Client: The target is the YubB ferredoxin-like domain-containing protein from Bacteroidaceae: MANWCSTDYMFVGATENARRLLADLEQAVCADSWLAYVRKALLPESCGMDIPCRGEVSYLDDELHEYSDGLAGVRFSTETAWCACEELMQRIADKYALHPYYYTEEPGMGIFQTNDAEGVYFSARYMVDSESKGCEYFDDFEEVASVIREMTGIEVRQFEDVEPMLTEWNGHSFLLVHEIEIV

The starting minibinder is: MEERFRELAEKYLDELLRRGITDEGYSETIREIYAEAMGIPVEEVGEVFDVPPADYRIILRFLLMLIHRRKYQ

Computed backbone of the complex, before any changes:
């Protein structure tokens, strides 16, 4: 794998639990090492376990995302080595009785994944990367087909038609289309 | 600094392709690009994880664009 994996999180559950996590994460990102703080202060029961994770919190939203029915979410992002640190994040989520929704990507090896099967927090299902527009995210293929028609003049009806189209596009400009995998 | 990364990605593309499109190929090539952009020896970069993630992403994107251009042109 290429070495940095970028992951966006929404940890969701009861508002009081989300508020506790947010306060603790605000403290963790101010520490010399957010990972050391998490392992020692938030997950002391897991201290002797070899849970792999190396990286940093790249963004923490300091406001709760409030939803209906007493639910809230904590939104943050990480840059981590090789993978999204799924085991560590699940243990944090369990400690606070929250569910860890995420979108993760590692473009060098073509990894684009979400666990948000219902698309409530991370609804995108396609990513289009083009020289002229950069990275754009879309929920459905009809939007992708529209962008492809605008850029190339070629009609594609389904995702499986994209690879043959790119081969025939024959290098007019940089255009990649990725389907985001639900895991 | 972004334009410098673009120039260096162009310079190092053949070396990346010789090494292969693999974790190791990207790691070595990105370390070299970053080191040359910063004016330091590559051994002072350390691991690829010592390259700031934002700079890593910019370099990787230029490499991906160049790989694509080579493949279809």
């Amino acid at each position: 794998m290429a070495n940095w994996c970028s992951t966006d999180y929404m940890f969701v559950g009861a508002t009081e639990n989300a508020r506790r996590l947010l306060a603790d994460l605000e403290q963790a990102v101010c520490a010399d090492s957010w990972l050391a703080y998490v392992r020692k202060a938030l997950l002391p029961e897991s201290c002797g376990m070899d849970i792999p994770c190396r990286g940093e919190v790249s963004y923490l939203d300091d406001e709760l995302h409030e939803y209906s029915d007493g639910l809230a979410g904590v939104r943050f992002s990480t840059e981590t080595a090789w993978c999204a640190c799924e085991e560590l994040m699940q243990r944090i989520a369990d400690k606070y009785a929250l569910h860890p929704y995420y979108y993760t990507e590692e473009p060098g090896m073509g990894i684009f994944q979400t666990n948000d099967a219902e698309g409530v927090y991370f609804s995108a299902r396609y990513m289009v990367d083009s020289e002229s527009k950069g990275c754009e995210y879309f929920d459905d293929f009809e939007e992708v087909a529209s962008v492809i028609r605008e850029m190339t003049g070629i009609e594609v009806r389904q995702f499986e038609d994209v690879e043959p189209m790119l081969t025939e596009w024959n290098g007019h400009s940089f255009l990649l289309v990725h389907e985001i995998e639900i895991v | 600094m972004e334009e410098r990364f673009r120039e260096l990605a162009e310079k190092y593309l053949d070396e990346l392709l010789r090494r292969g499109i693999t974790d190791e190929g990207y790691s070595e090539t990105i370390r070299e690009i970053y080191a040359e952009a910063m004016g330091i020896p590559v051994e002072e970069v350390g691991e690829v994880f010592d390259v700031p993630p934002a700079d890593y992403r910019i370099i990787l994107r230029f490499l991906l664009m160049l790989i694509h251009r080579r493949k279809y042109q």

Consultant: All the structures and binding effects we discuss are computed, not measured.

Client: Does M38L make this minibinder a weaker binder?

Consultant: No, it is predicted to be a stronger one. Neither methionine nor leucine at this helix 2 position steadily touches the target, although binder Tyr72 gains contact with target Glu163. Any benefit is presumably indirect. This mutant becomes the working design.

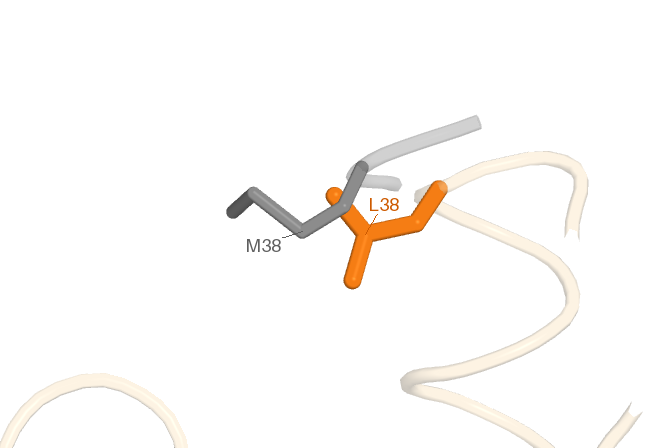
M38L, with no target residue near enough to draw; close-ups show old side chains in gray, new ones in orange and target residues in blue. In every panel, a dashed line is a polar contact in that particular model; the text follows the consensus of the predictions, so the two can differ.

Client: What happens to binding with E47S and V48I together?

Consultant: It likely stays put. In the binder's loop, Ser47 gives up glutamate's salt bridge to target Arg54, while Ile48, like valine, only grazes the target's N-terminus. That salt bridge seems dispensable, and neither mutation is kept.

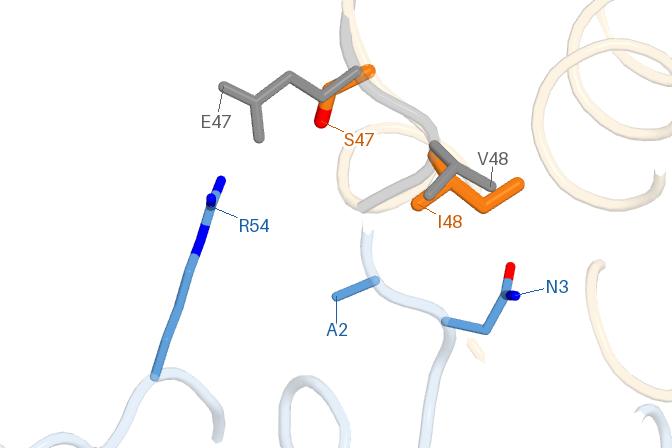
E47S and V48I beside target Ala2, Asn3 and Arg54.

Client: Does P53K compromise binding relative to the working design?

Consultant: No, the predictions match. In helix 3, lysine keeps proline's contacts with target Trp4 and Glu79 and adds a salt bridge to target Glu56. Binder Val51 loses its backbone hydrogen bond to Trp4, so gains and losses may cancel. Pro53 stays.

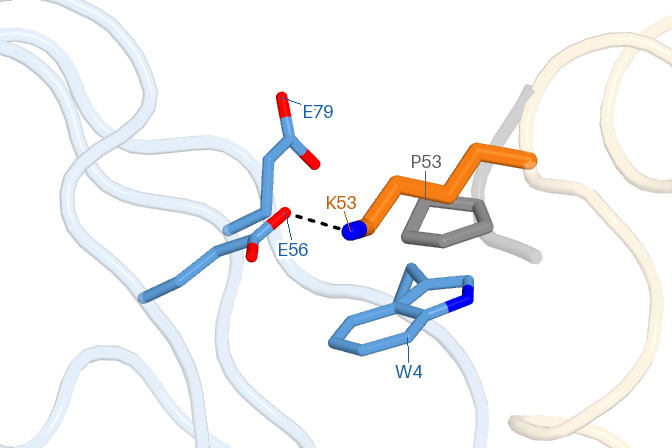
P53K with target Trp4, Glu56 and Glu79.

Client: Does M65I weaken binding?

Consultant: No, it is expected to strengthen it. Methionine in helix 3 touches target Glu131 and Phe174, whereas isoleucine touches only Phe174, and binder Arg69 gains a salt bridge to Glu131. The shorter hydrophobic side chain may suit the aromatic ring while leaving the acid to a charged partner. M65I joins the working design.

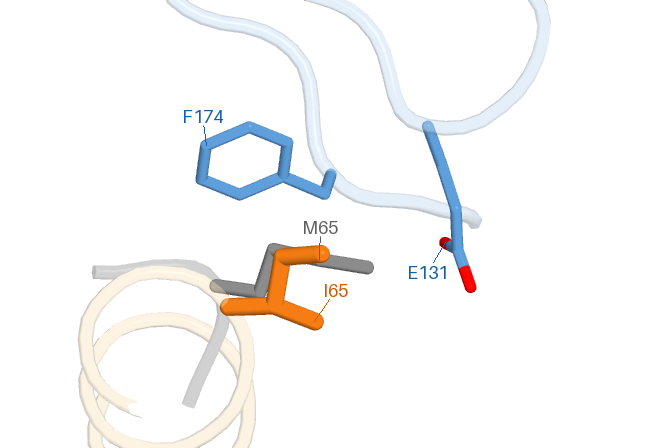
M65I with target Glu131 and Phe174.

Client: How does binding change in the D23R and H68F mutant?

Consultant: It likely goes up. In helix 2, Arg23 removes a negative charge near target Glu106, keeps contact with target Asn3 and Met109, and reaches Trp82. In helix 3, Phe68 trades histidine's hydrogen bond to target Asn170 for a broad, largely hydrophobic patch including Leu166, Phe174, Leu175 and Leu176. Either could help, and both are carried forward.

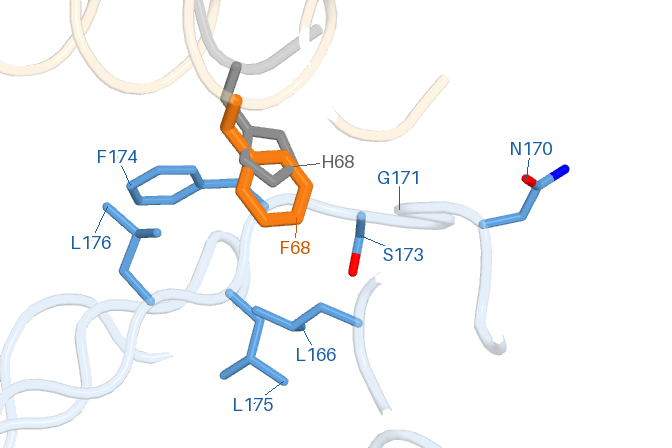
H68F among target Leu166, Asn170, Phe174, Leu175 and Leu176.

Client: Do S27M and Y72A compromise binding?

Consultant: Yes, in the prediction they do. Met27 in helix 2 cannot make serine's hydrogen bond to the backbone of target Met1. Ala72 in helix 3 loses tyrosine's hydrogen bond to target Glu163 and its contacts with Leu166 and Thr167, touching only Asn170. Either loss could be responsible, and the pair is dropped.

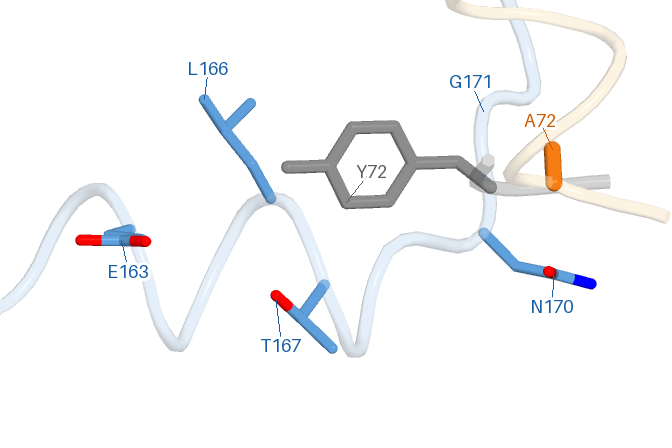
Y72A with target Glu163, Leu166, Thr167 and Asn170.

Client: Does L60F make it a weaker binder?

Consultant: Yes, much weaker by prediction. Both side chains lie against target Pro107 and Gly108, but the mutant loses the hydrogen bond from binder Tyr56 to target Glu106. The ring may be too bulky for helix 3 to settle against this target loop. Leu60 stays.

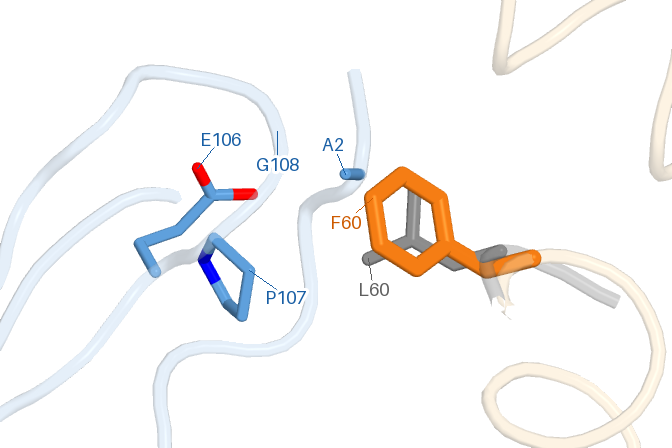
L60F against target Glu106, Pro107 and Gly108.

Client: What happens to binding with P53V?

Consultant: It likely falls sharply. Valine still touches target Trp4 and Glu79, so the local contacts explain little. Farther off, binder Tyr56 loses its bond to target Glu106, and binder Phe68 leaves target Leu166 and Leu175, suggesting that helix 3 sits differently. Proline is retained.

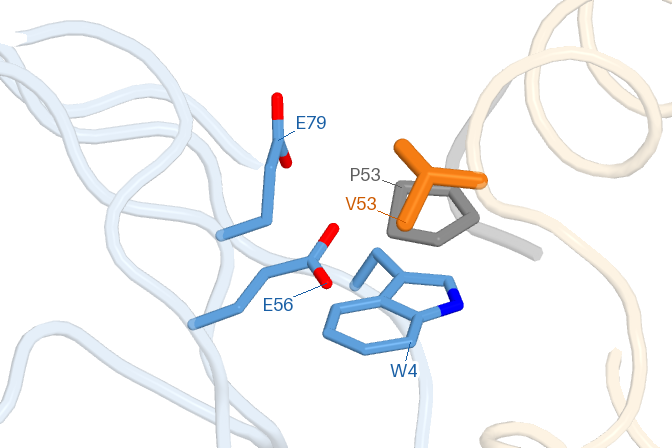
P53V with target Trp4, Glu56 and Glu79.

Client: Do E2D and Y26A set binding back from the working design?

Consultant: Yes, the computed setback is large. Position 2 in helix 1 has no lasting target contact with either acid. Tyr26 in helix 2 covers target Gly108 and Met109, which alanine cannot reach. The missing ring is the likelier cause, though this pair alone cannot establish that. Neither is kept.

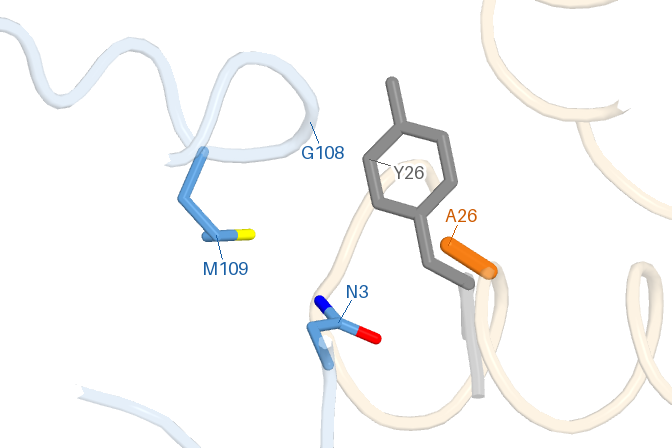
Y26A near target Asn3, Gly108 and Met109.

Client: Do S27K and Y56V weaken the binder?

Consultant: Yes, the predicted weakening is severe. Lys27 still touches target Trp82 but loses serine's bond to the Met1 backbone. In helix 3, Tyr56 rests against target Asn3 and Trp4 and bonds to Glu106, whereas valine merely brushes Ala2 and Asn3. Binder Arg57 also lets go of Trp4. The hold on the target's N-terminus appears to loosen, and both mutations are discarded.

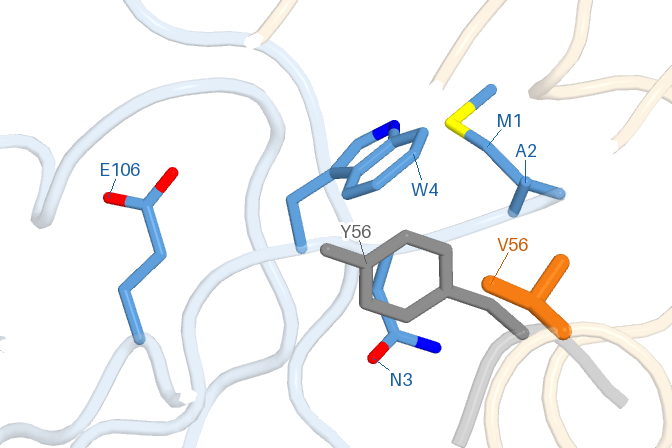
Y56V with target Ala2, Asn3, Trp4 and Glu106.

Client: What becomes of binding in the D50M and Y56E mutant?

Consultant: It likely goes down. In the loop, Met50 touches target Met1 and Arg54 but forfeits aspartate's salt bridge to Arg54 and its contact with Trp4. Binder Glu56 bonds to the Trp4 backbone instead of target Glu106, while binder Arg57 loses its hold on Trp4. The exchange seems unfavorable, though the blame cannot be divided. The working design stands.

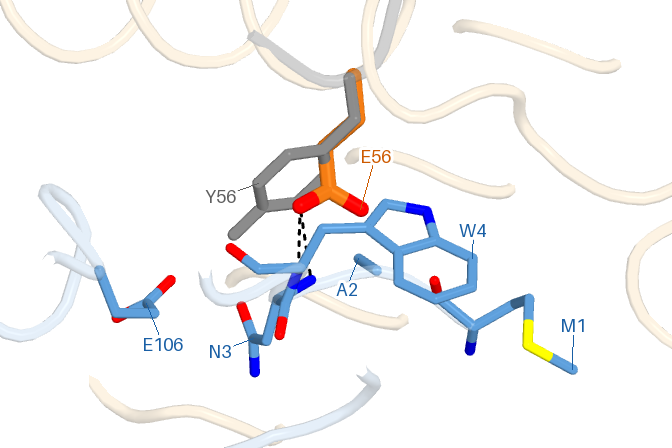
Y56E with target Asn3, Trp4 and Glu106.

Client: Does T22Y compromise binding?

Consultant: Yes, heavily, according to the prediction. Tyrosine at this loop position makes fuller contact with target Met109 than threonine does, but binder Tyr56 loses target Glu106, and binder Phe68 loses target Leu166 and Leu175. The added bulk may disturb the wider fit. Thr22 stays.

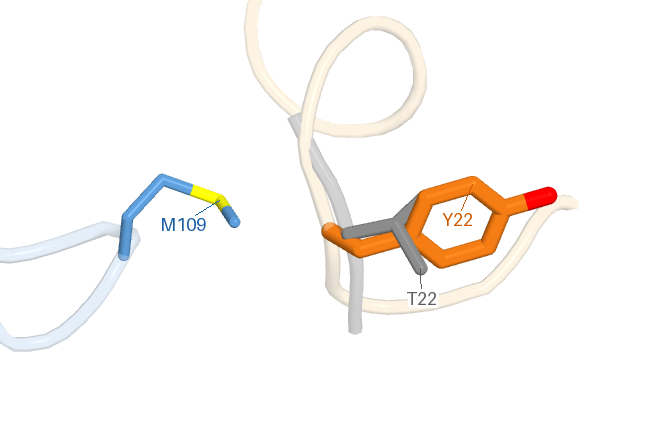
T22Y beside target Met109.

Client: Does Y26A by itself make a weaker binder?

Consultant: Yes, a far weaker one is predicted. Alanine touches target Met1 but leaves Gly108 and Met109, and the bond from binder Tyr56 to target Glu106 disappears. This mutation is therefore enough for a large loss without E2D, probably because a flat ring fits well over glycine. Tyr26 is retained.

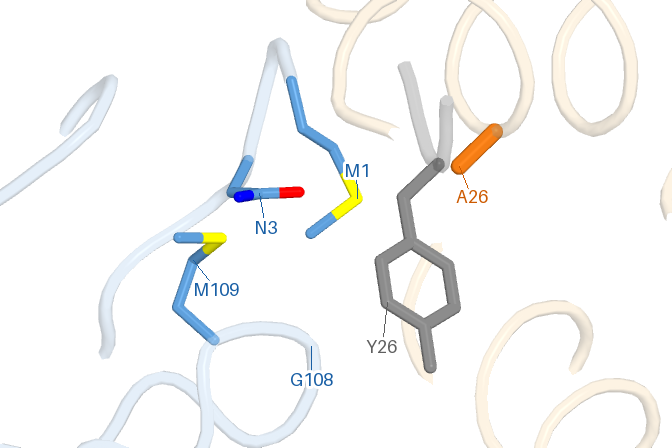
Y26A with target Met1, Gly108 and Met109.

Client: What happens to binding with V51S and F68L?

Consultant: It likely drops steeply, and the binder shifts on the target. Ser51 in the loop loses valine's contact with target Met1 and its backbone bond to Trp4. Leu68 leaves the patch around target Phe174 and meets Val120 instead. With two separate contact sites disrupted, neither mutation can be singled out, and neither is kept.

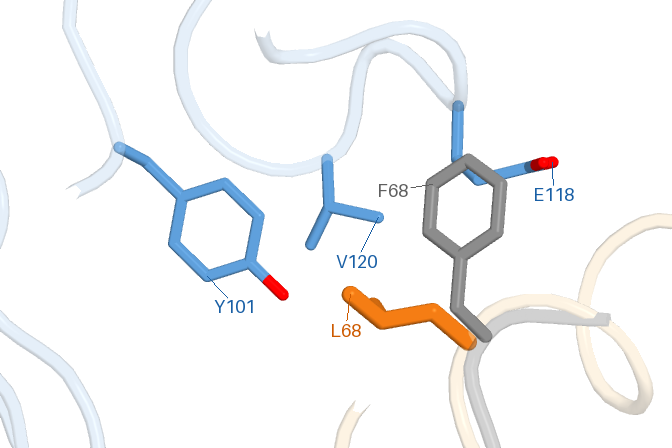
F68L, with the old binder laid onto the new pose, near target Tyr101, Glu118 and Val120.

Client: Does V45A compromise binding relative to the working design?

Consultant: No, it is computed to be about equal. Val45 in the loop only skims target Met1, and alanine makes no steady contact, so there seems little to lose. The mutation is not adopted.

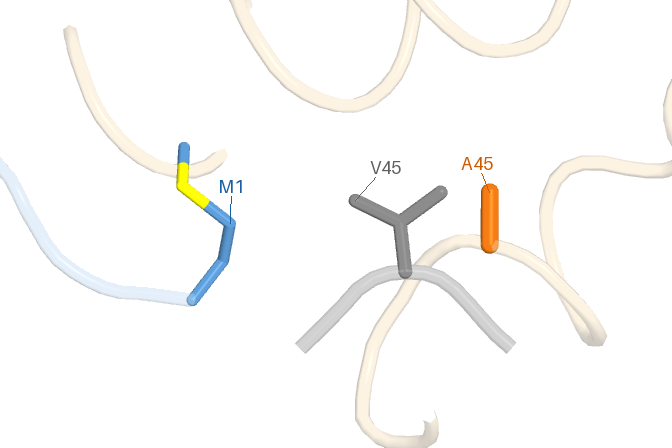
V45A near target Met1.

Client: Do R31K and V51T make the binder weaker?

Consultant: No, predicted binding is essentially unchanged. Lys31 in helix 2 touches target Met1 as arginine does. Thr51 keeps both the Met1 contact and the backbone bond to target Trp4, perhaps because it shares valine's branched shape, which serine lacks. The working design stays as it is.

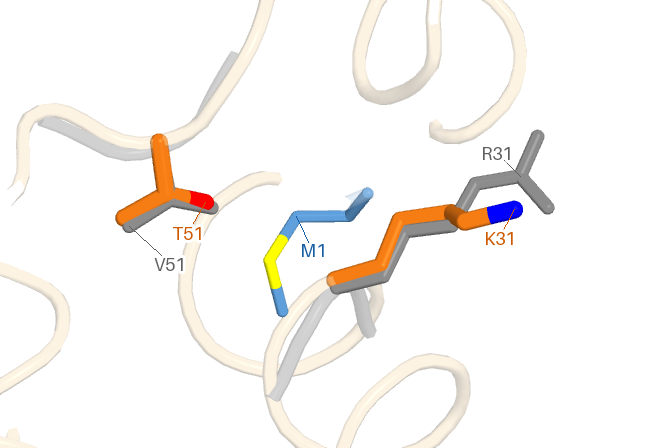
R31K and V51T around target Met1.

Client: How does binding fare with P53L?

Consultant: It likely goes down a long way. Leucine keeps the contacts with target Trp4 and Glu79, but binder Val51 and Arg57 both lose hydrogen bonds to Trp4, and new bonds from helix 2 apparently fail to compensate. Proline may help shape this part of helix 3, though lysine's tolerance shows it is not indispensable. Pro53 stays.

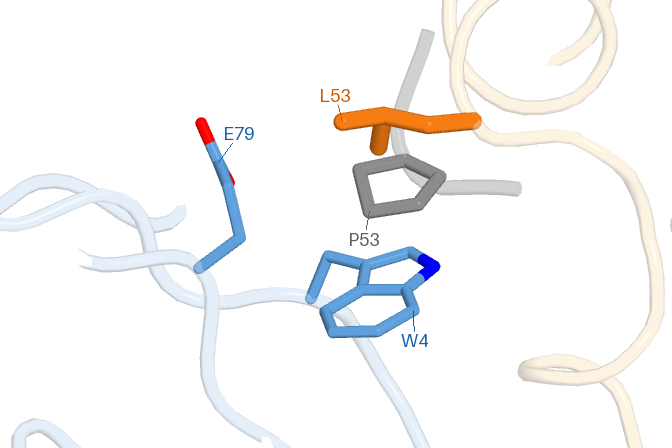
P53L with target Trp4 and Glu79.

Client: Does F68T compromise binding?

Consultant: No, it roughly matches the working design in the prediction. Threonine keeps only target Phe174 and Leu176 from phenylalanine's broad patch, and the contacts do not explain why that costs so little. It does caution against crediting Phe68 for the earlier gain with D23R, or blaming ring loss alone for the V51S and F68L result. Phe68 is retained.

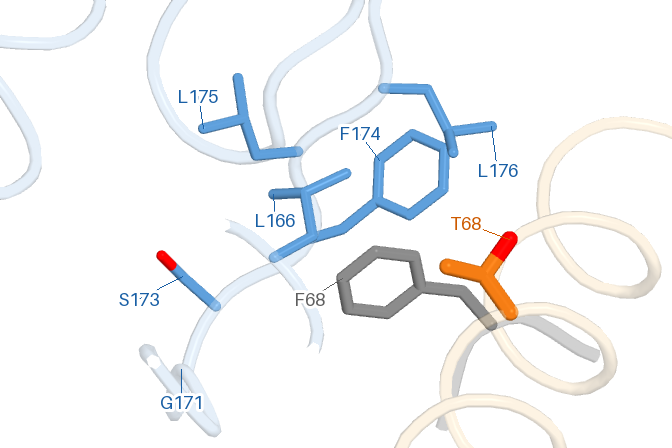
F68T with target Leu166, Phe174, Leu175 and Leu176.

Client: Which design is best overall, and what does this target want?

Consultant: The best carries D23R, M38L, M65I and H68F. It has a confidently modelled interface and is predicted to bind far better than the start: MEERFRELAEKYLDELLRRGITREGYSETIREIYAEALGIPVEEVGEVFDVPPADYRIILRFLLILIFRRKYQ

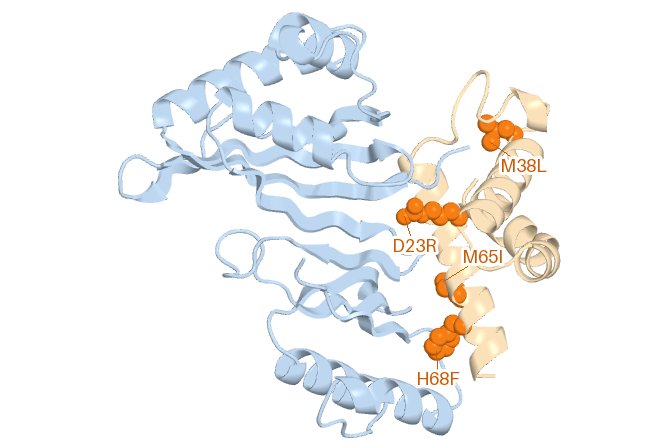
The final complex, with the target pale blue, the binder pale orange and side chains that differ from the start as orange spheres.

The predictions favor a close fit around the target's N-terminus and its loop from Glu106 to Met109. That means an aromatic ring at binder position 26, leucine at 60, and proline or lysine at 53. Less certainly, since the evidence comes from paired mutations, they favor arginine at 23, serine at 27, tyrosine at 56, and valine or threonine at 51. Binder Arg57 and Arg61 pair with target Glu79 and Asp129, though neither is tested by mutation.

Toward the target's C-terminus, they favor binder Ile65 against Phe174 and, tentatively, Tyr72 reaching Glu163, while position 68 accepts phenylalanine or threonine. Away from the interface, leucine is preferred to methionine at 38.

They disfavor bulky rings at binder positions 22 and 60, valine or leucine at 53, and removing the ring at 26. An extra local contact seems worth little if it unsettles the bonds to target Trp4 and Glu106.